Swaps in a helical minibinder against a cyclophilin-like domain

The target, a cyclophilin-like domain-containing protein from Pseudomonadota: MGQAIVIRFEGRAIAAALDDTPDARAFAALLPLTLTLEDYAATEKIADLPSKLPARDAATGHTPSVGDIAYYAPWGNLAIFHKPFRHSPGLVKLGRLTEEGDVARLAKPGSVRVEIAKAP

The starting binder, 68 residues long: QSAEDRKRIAEMEAALREIKAQKEELEAQGASMAELLEFLAERFALLPKEYKDLPGYNQVKHEQGRDI

Predicted structure:
Amino acid sequence: MGQAIVIRFEGRAIAAALDDTPDARAFAALLPLTLTLEDYAATEKIADLPSKLPARDAATGHTPSVGDIAYYAPWGNLAIFHKPFRHSPGLVKLGRLTEEGDVARLAKPGSVRVEIAKAP
Amino acid sequence: QSAEDRKRIAEMEAALREIKAQKEELEAQGASMAELLEFLAERFALLPKEYKDLPGYNQVKHEQGRDI
Repeated sequence: MGQAIVIRFEGRAIAAALDDTPDARAFAALLPLTLTLEDYAATEKIADLPSKLPARDAATGHTPSVGDIAYYAPWGNLAIFHKPFRHSPGLVKLGRLTEEGDVARLAKPGSVRVEIAKAP
Repeated sequence: QSAEDRKRIAEMEAALREIKAQKEELEAQGASMAELLEFLAERFALLPKEYKDLPGYNQVKHEQGRDI
């Protein structure tokens, strides 16, 4: 079973679930984190992580779906997708947002400061 | 943006184009995807750290760096 996590911002709490993979576990081990998520175009929110993940599956790549939480290994950044994106070598899925309505809350334009933590 | 910020952004873009050219050369020589990704990670780590403070850093990073 993958780790349940919560993303908190602006008095809201957004539920997500990490995959049961070594990279997702390594990400969970960094929690809790405070990050400033910034827009990239209209597809995703991104922030650099304080440490690199192992990224053993990076060469396979990933094709993001709406709500995916991923890691781009060459830059070492977290990405949370609010639109689909093309297949990307170097991209490793870590998990996803679990509630359909929550993607829109995170997708609002502008930088947002978040706290990411393991769920109780 | 100031003229200095525009100059530094152009420098970052040029550095990323150079890294892309080197990656493409390695690819043409038969490097595996794992080797290419490791090369990119090493070269990105060598970029000046102050680039992350530039206006538009994340946009340049994604437009130039993720398409490498």

The site centred on the target's Pro74–Trp75 loop. The binder's second helix lay against this loop and the target's Ala58, Ala59, Pro89 and Gly90, while its third helix and tail reached strands bearing the acidic Glu38, Glu44 and Asp48 and the aromatic Tyr40 and Tyr72. All structures and binding effects described here were computed, and none was measured.

1. D67P: predicted to be a worse binder. Asp67, in the binder's tail, had formed a salt bridge with the target's Arg86, and the mutant had no reliable pose. Losing that charge pair or stiffening the tail could have been responsible, and the starting design remained the running best.

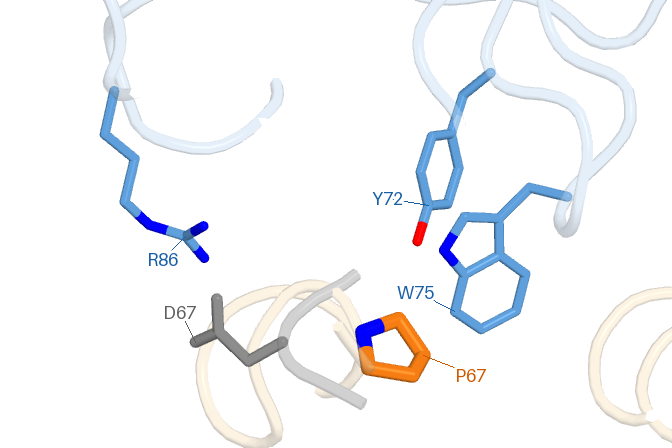
D67P near the target's Tyr72, Trp75 and Arg86, with the old side chain gray, the new one orange and target residues blue. These views use one predicted model apiece and draw its polar contacts as dashes; the discussion ignores those that don't recur across predictions.

2. H62Y appeared highly detrimental to predicted binding. His62, on the binder's third helix, had rested against the target's Tyr40 and Ile46. No convincing complex emerged, perhaps because the larger ring could not be accommodated in this version of the interface.

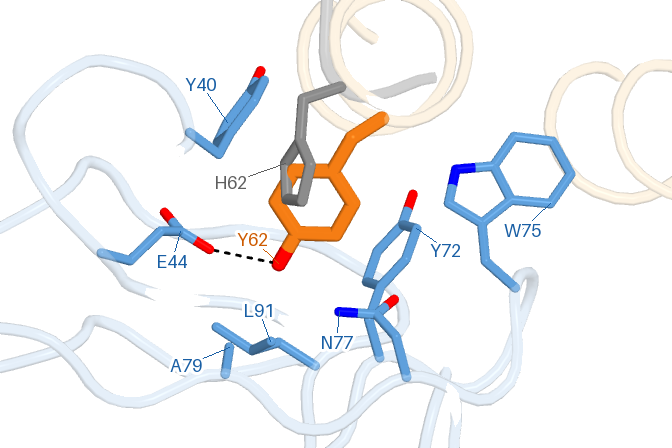
H62Y with the target's Tyr40, Glu44, Tyr72 and Trp75.

3. N58V rendered the binder much less potent in the prediction. Asn58, also on the third helix, had hydrogen-bonded to the target's Glu38 and touched its Ile46. Valine cannot donate that bond and is a mediocre helix former, which may explain why the pose became uncertain.

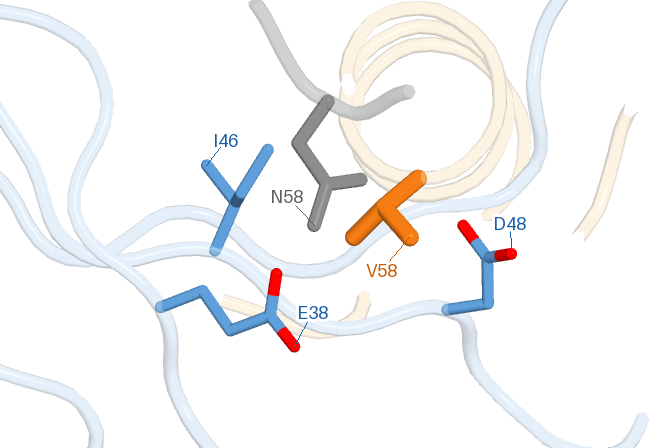
N58V overlaid on the earlier pose, with the target's Glu38, Ile46 and Asp48.

4. The binder with L16P was predicted to fall far short of the running best. Leu16 had reached from the first helix to the target's Trp75. Proline probably disrupted the helix as well as removing this contact, and the mutant could not be placed reliably.

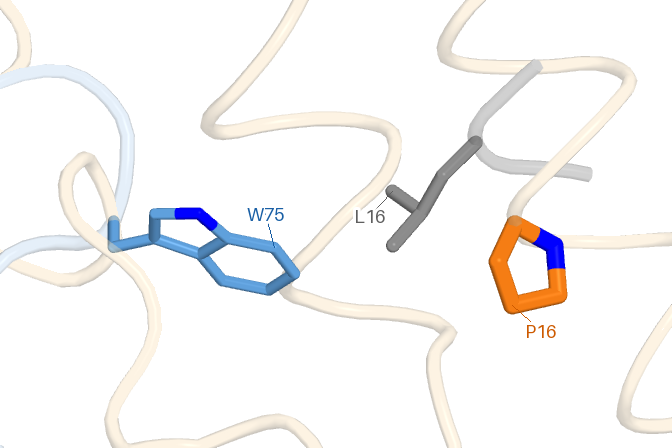
L16P overlaid on the earlier pose, beside the target's Trp75.

5. L16Y/M33F/R66D: a much worse binder by prediction, with no settled pose. Besides replacing Leu16, it changed the binder's Met33, which had lain on the target's Ala59 and Pro89, and the tail's Arg66, which had paired with the target's Glu44 and touched Tyr72 and Phe85. Putting an acid opposite Glu44 was the obvious suspect, though the swaps were not separated.

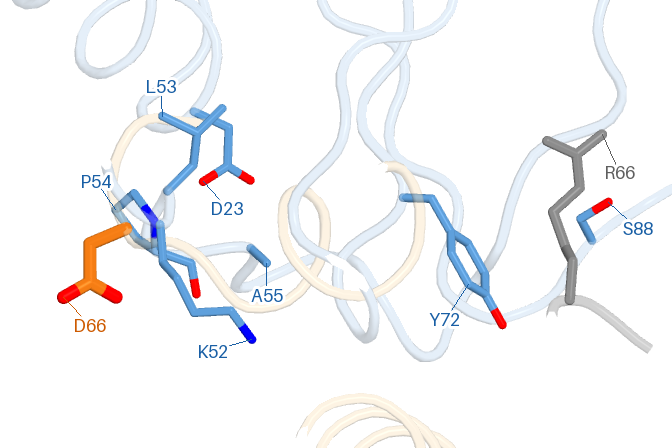
R66D overlaid on the earlier pose, with the target's Lys52, Tyr72 and Ser88.

6. F44M/Q59H/K61E appeared very damaging to modelled binding and left the pose undefined. The binder's Phe44 had covered the target's Pro74 and Trp75, its Gln59 had no lasting contact, and its Lys61 had bridged to the target's Asp48 while leaning on Trp75. Either the lost ring or the reversed charge could have been costly.

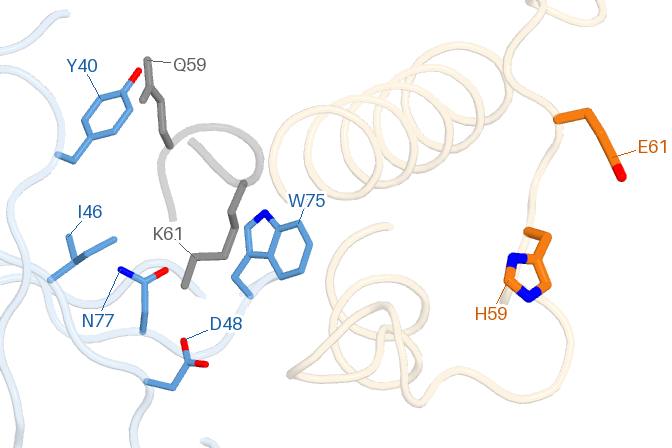
K61E and Q59H overlaid on the earlier pose, with the target's Tyr40, Asp48 and Trp75.

7. N58W made the binder less potent in the model. The tryptophan lay against the target's Glu38 and Asp48 but lost the hydrogen bond to Glu38, and the binder's Arg66 left the target's Phe85. As with valine, a greasier side chain seemed a poor exchange for a polar bond on this acidic patch.

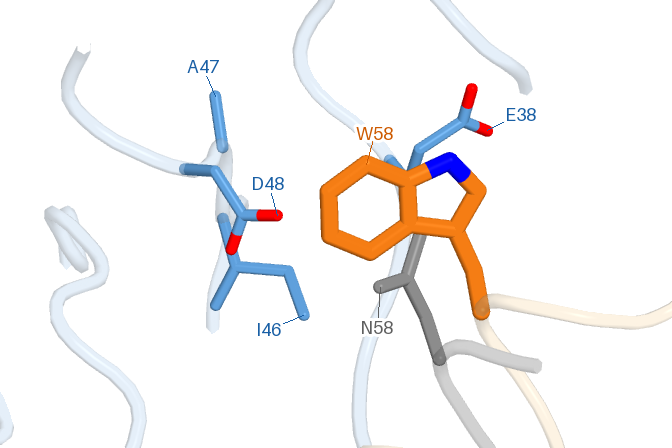
N58W with the target's Glu38, Ile46 and Asp48.

8. The binder with M12V/H62L/E63D was predicted to roughly match the running best and was not kept. Its Met12 and Glu63 had only grazed the target's Trp75 and Tyr40, respectively, and their replacements made no steady contact. Leu62 still met Tyr40, though both it and the binder's Asn58 lost the target's Ile46, suggesting that this packing was dispensable.

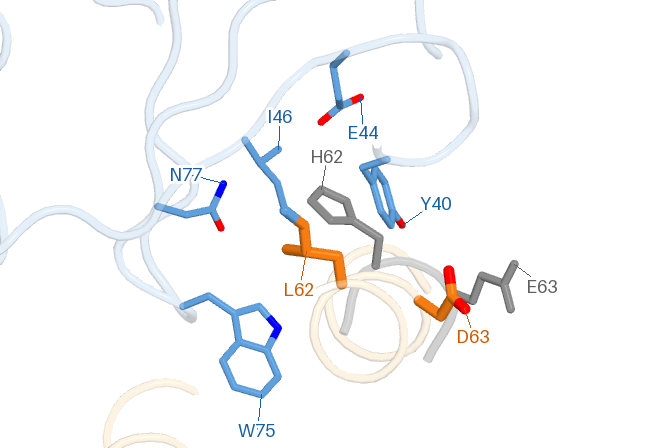
H62L and E63D with the target's Tyr40, Ile46 and Trp75.

9. L40H: expected to be a far worse binder. Leu40, on the binder's second helix, had sat on the target's Pro74, and the mutant found no dependable pose. A polar imidazole was presumably ill suited to that nonpolar contact.

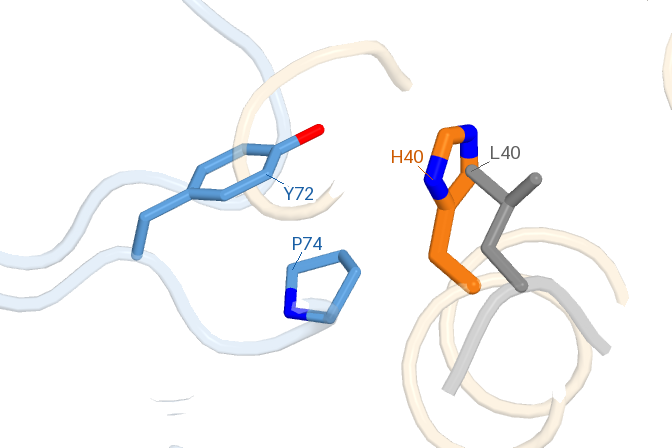
L40H overlaid on the earlier pose, with the target's Tyr72 and Pro74.

10. K61R appeared beneficial to predicted binding and became the running best. Arginine kept the salt bridge to the target's Asp48 and the contact with Trp75, and added a hydrogen bond to Asn77, probably because its guanidinium can serve several partners at once. The binder's His62 gained the target's Ala41, while contacts with the target's Ile46 and Phe85 fell away.

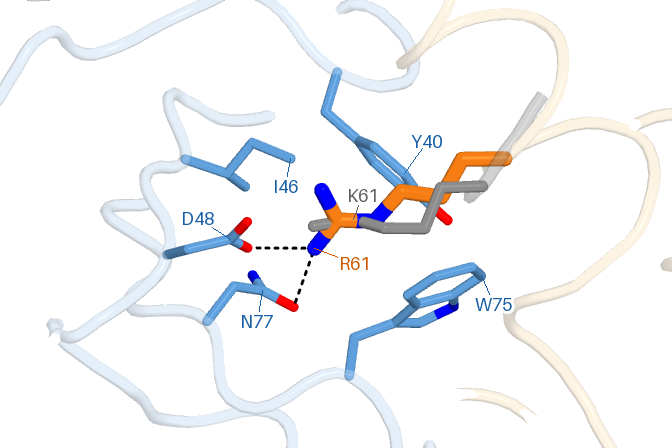
K61R with the target's Asp48, Trp75 and Asn77.

11. H62N/G65D/R66K left the binder far less potent by computation, without a credible pose. Its His62 had touched the target's Tyr40 and Ala41, its Gly65 had brushed Trp75, and its Arg66 had engaged Tyr40, Tyr72 and Glu44. The mutant shrank the first, added an acid near an acidic surface and removed a guanidinium, so the blame could not be apportioned.

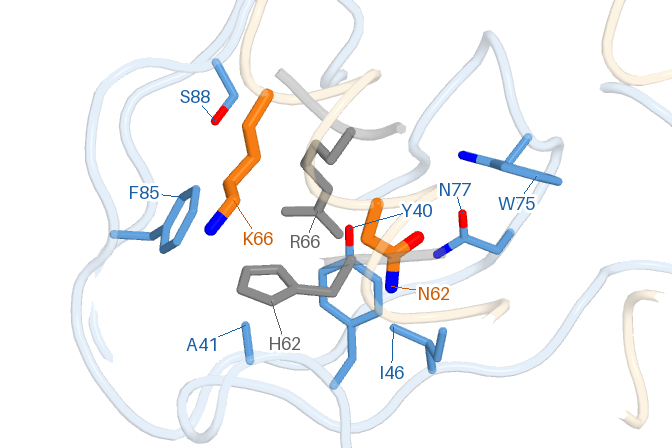
R66K and H62N overlaid on the earlier pose, with the target's Tyr40, Ala41 and Trp75.

12. The binder with R66K alone was predicted to underperform the running best badly. The pose again became unreliable, although the positive charge was retained. This suggested that arginine's flat, hydrogen-bonding head mattered for pairing with the target's Glu44 while lying against its Tyr40 and Tyr72.

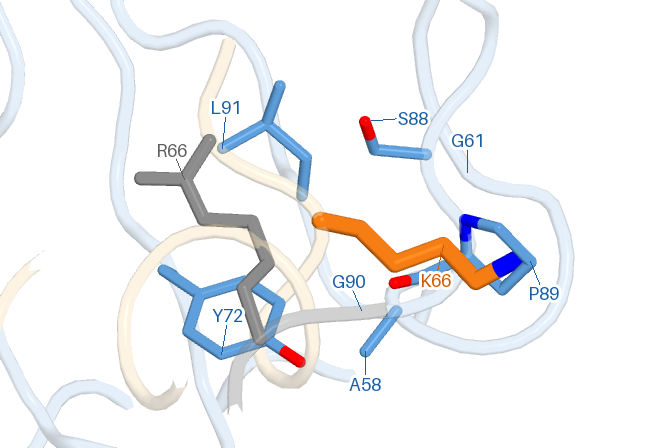
R66K overlaid on the earlier pose, with the target's Tyr72, Pro89 and Gly90.

13. D67P, now on top of K61R: predicted to be a better binder, and carried forward. Proline gave up the salt bridge to the target's Arg86 and settled against its Tyr72 and Trp75. The binder's His62 and Arg66 gained backbone-mediated hydrogen bonds with the target's Ala41 and Tyr40, respectively, and Arg66 reached Trp75. Meanwhile the binder's Leu16 and Leu47 left Trp75, and Arg61 lost the target's Asn77. Only K61R distinguished this from the first mutant, so Arg61 may have supported an arrangement in which proline could nest against the aromatic rings.

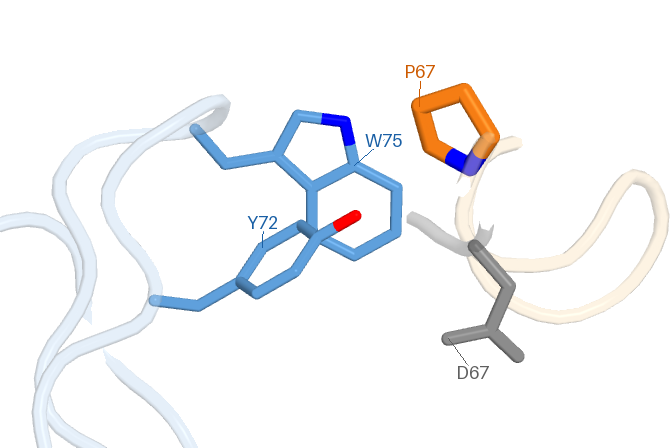
D67P with the target's Tyr72 and Trp75, the old binder overlaid on the new pose.

14. M33E appeared strongly unfavorable for computed binding. The methionine, on the second helix, had covered the target's Ala59 and Pro89, and with glutamate no trustworthy pose remained. A charge on that nonpolar patch may have been more than this particular design could absorb.

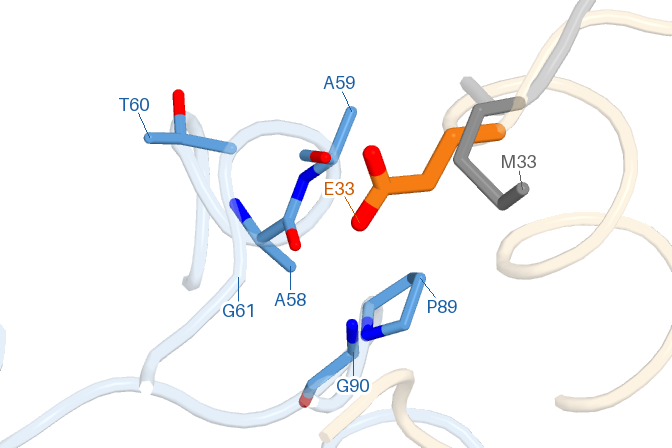
M33E overlaid on the earlier pose, with the target's Ala58, Ala59 and Pro89.

15. R66H rendered the binder much less potent in the prediction. Histidine kept a contact with the target's Tyr40 but lost the hydrogen bond to it, the salt bridge to Glu44 and the packing on Tyr72 and Trp75. The binder's Pro67 also left Trp75, and the return of its Leu16 and Leu47 to that ring did not compensate. Histidine was probably too short and too weakly charged to replace arginine.

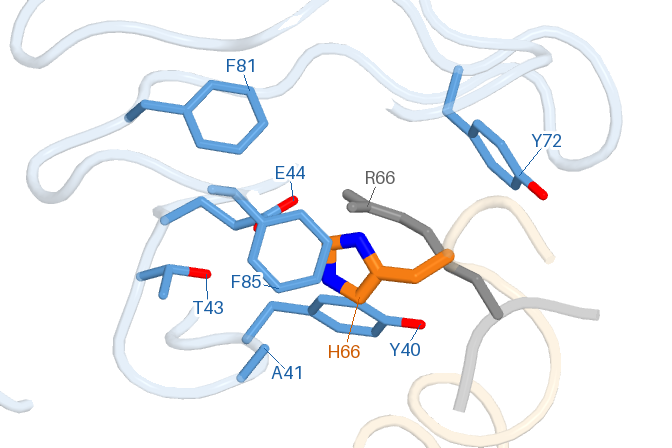
R66H with the target's Tyr40, Glu44 and Tyr72.

16. The binder with R17E/L37I/H62Y was predicted to outbind the running best and replaced it. Position 17 made no steady contact either way, and Ile37 kept leucine's contacts with the target's Ala58, Ala59, Pro74 and Gly90. Tyr62 gave up the target's Ala41 but hydrogen-bonded to Glu38 and lay against Glu38, Tyr40, Ile46 and Trp75. A salt bridge from the binder's Lys52 to the target's Asp48 was lost. Tyrosine made the most visible difference, yet it had hurt the starting design, so any benefit presumably depended on the earlier or accompanying swaps.

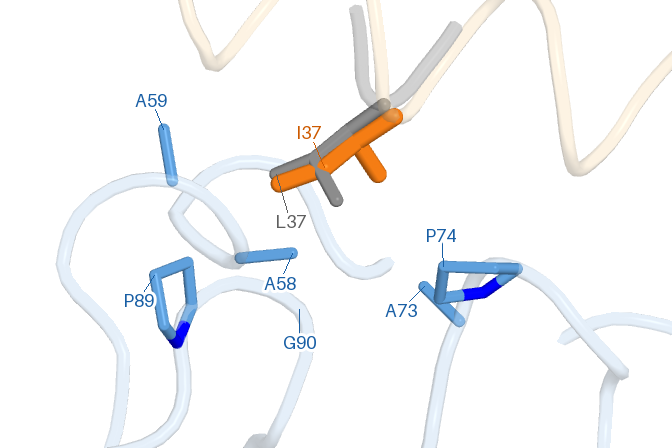
L37I with the target's Ala58, Ala59, Pro74 and Gly90.

17. A41K/F44Y/R61M: a far worse binder in the model, with no clear pose. The binder's Ala41 had just skimmed the target's Ala73 and Pro74, its Phe44 had rested on Trp75, and its Arg61 had held Asp48 and Trp75. Methionine could not keep the salt bridge, but crowding by lysine or the added hydroxyl might also have contributed.

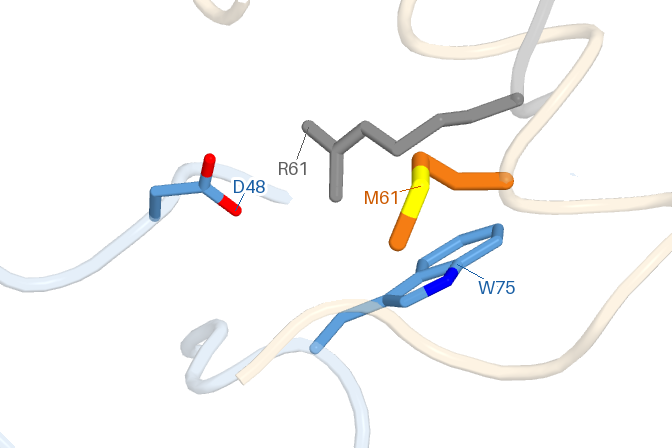
R61M overlaid on the earlier pose, with the target's Asp48 and Trp75.

18. Y51F appeared severely detrimental to predicted binding, and the pose became doubtful. The binder's Tyr51 had no steady contact with the target, so the interface did not explain this. Its hydroxyl may have helped hold the binder's own fold.

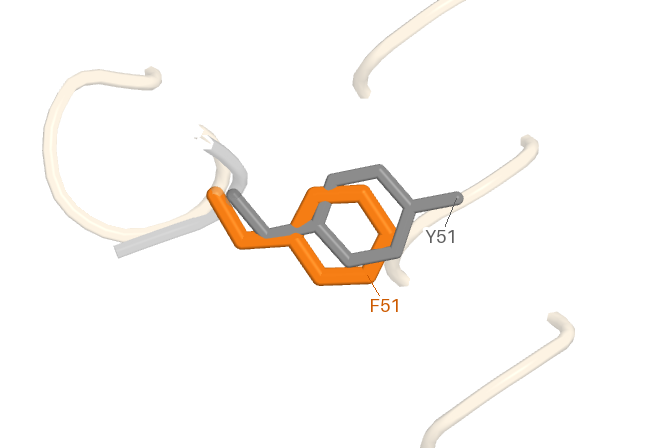
Y51F overlaid on the earlier pose, with no target residue near enough to be drawn.

19. M33E/P48E/Q64Y made the binder more potent by prediction and was kept. Its Glu33 touched the target's Pro89 but not Ala59, its Glu48 came close to the like-charged Asp48 of the target, and its Tyr64, like the glutamine before it, made no steady contact. The binder's Ile37 shifted from the target's Pro74 to Pro89, and its Ile68 gained Tyr72. These contacts did not readily explain the gain, and since M33E alone had been harmful in an earlier background, no single swap could be credited.

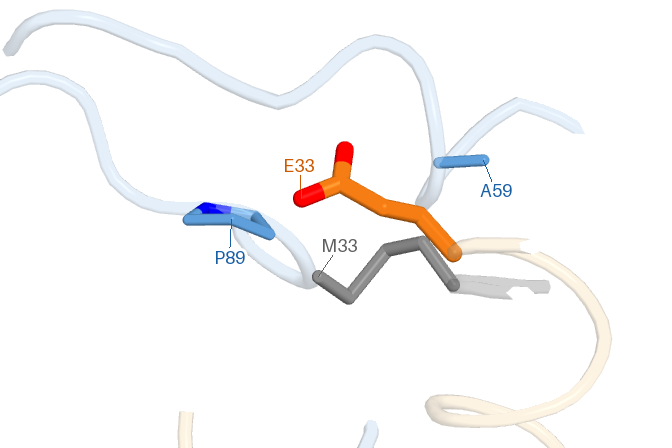
M33E with the target's Ala59 and Pro89.

That mutant was the best overall, with a confidently modelled interface and predicted binding far better than the start. It carried R17E/M33E/L37I/P48E/K61R/H62Y/Q64Y/D67P.

The final binder: QSAEDRKRIAEMEAALEEIKAQKEELEAQGASEAELIEFLAERFALLEKEYKDLPGYNQVRYEYGRPI

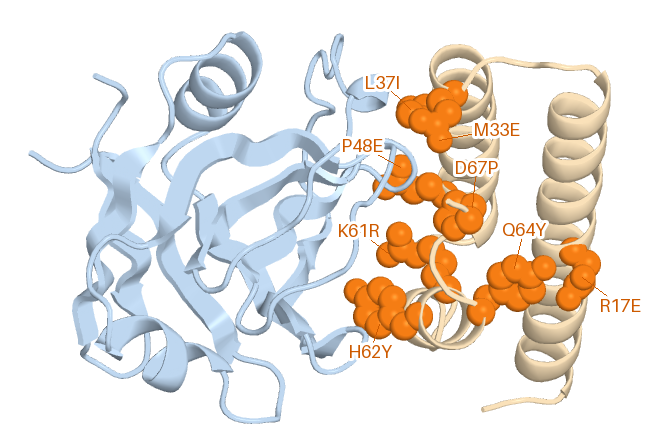
The final complex, with the target pale blue, the binder pale orange and side chains that differ from the start as orange spheres.

Taken together, the predictions favored a binder that surrounded the target's Trp75 and answered its acidic strands with arginines and hydrogen-bond donors. The clearest requirement was the binder's Arg66, paired with the target's Glu44 and lying against Tyr40, Tyr72 and Trp75. Arginine was also preferred at binder position 61, facing the target's Asp48, and asparagine at 58, donating to Glu38. Nonpolar side chains suited the second helix: leucine or isoleucine at 37 against the target's Ala58 and Ala59, leucine at 40 against Pro74, and phenylalanine at 44 against Trp75, though the last was never changed alone. Pro67 was favored once Arg61 was present, and the tail's Ile68 finished with backbone hydrogen bonds to the target's Tyr72 and Arg86. Tyr62 and Glu33 helped or were tolerated only in combination with other swaps.

The predictions argued against replacing the binder's Arg66, even with lysine, and against hydrophobic residues at 58, histidine at 40, proline at 16 and removal of the Tyr51 hydroxyl. Losing the positive charge at 61 also looked risky, though that was only tried alongside other swaps.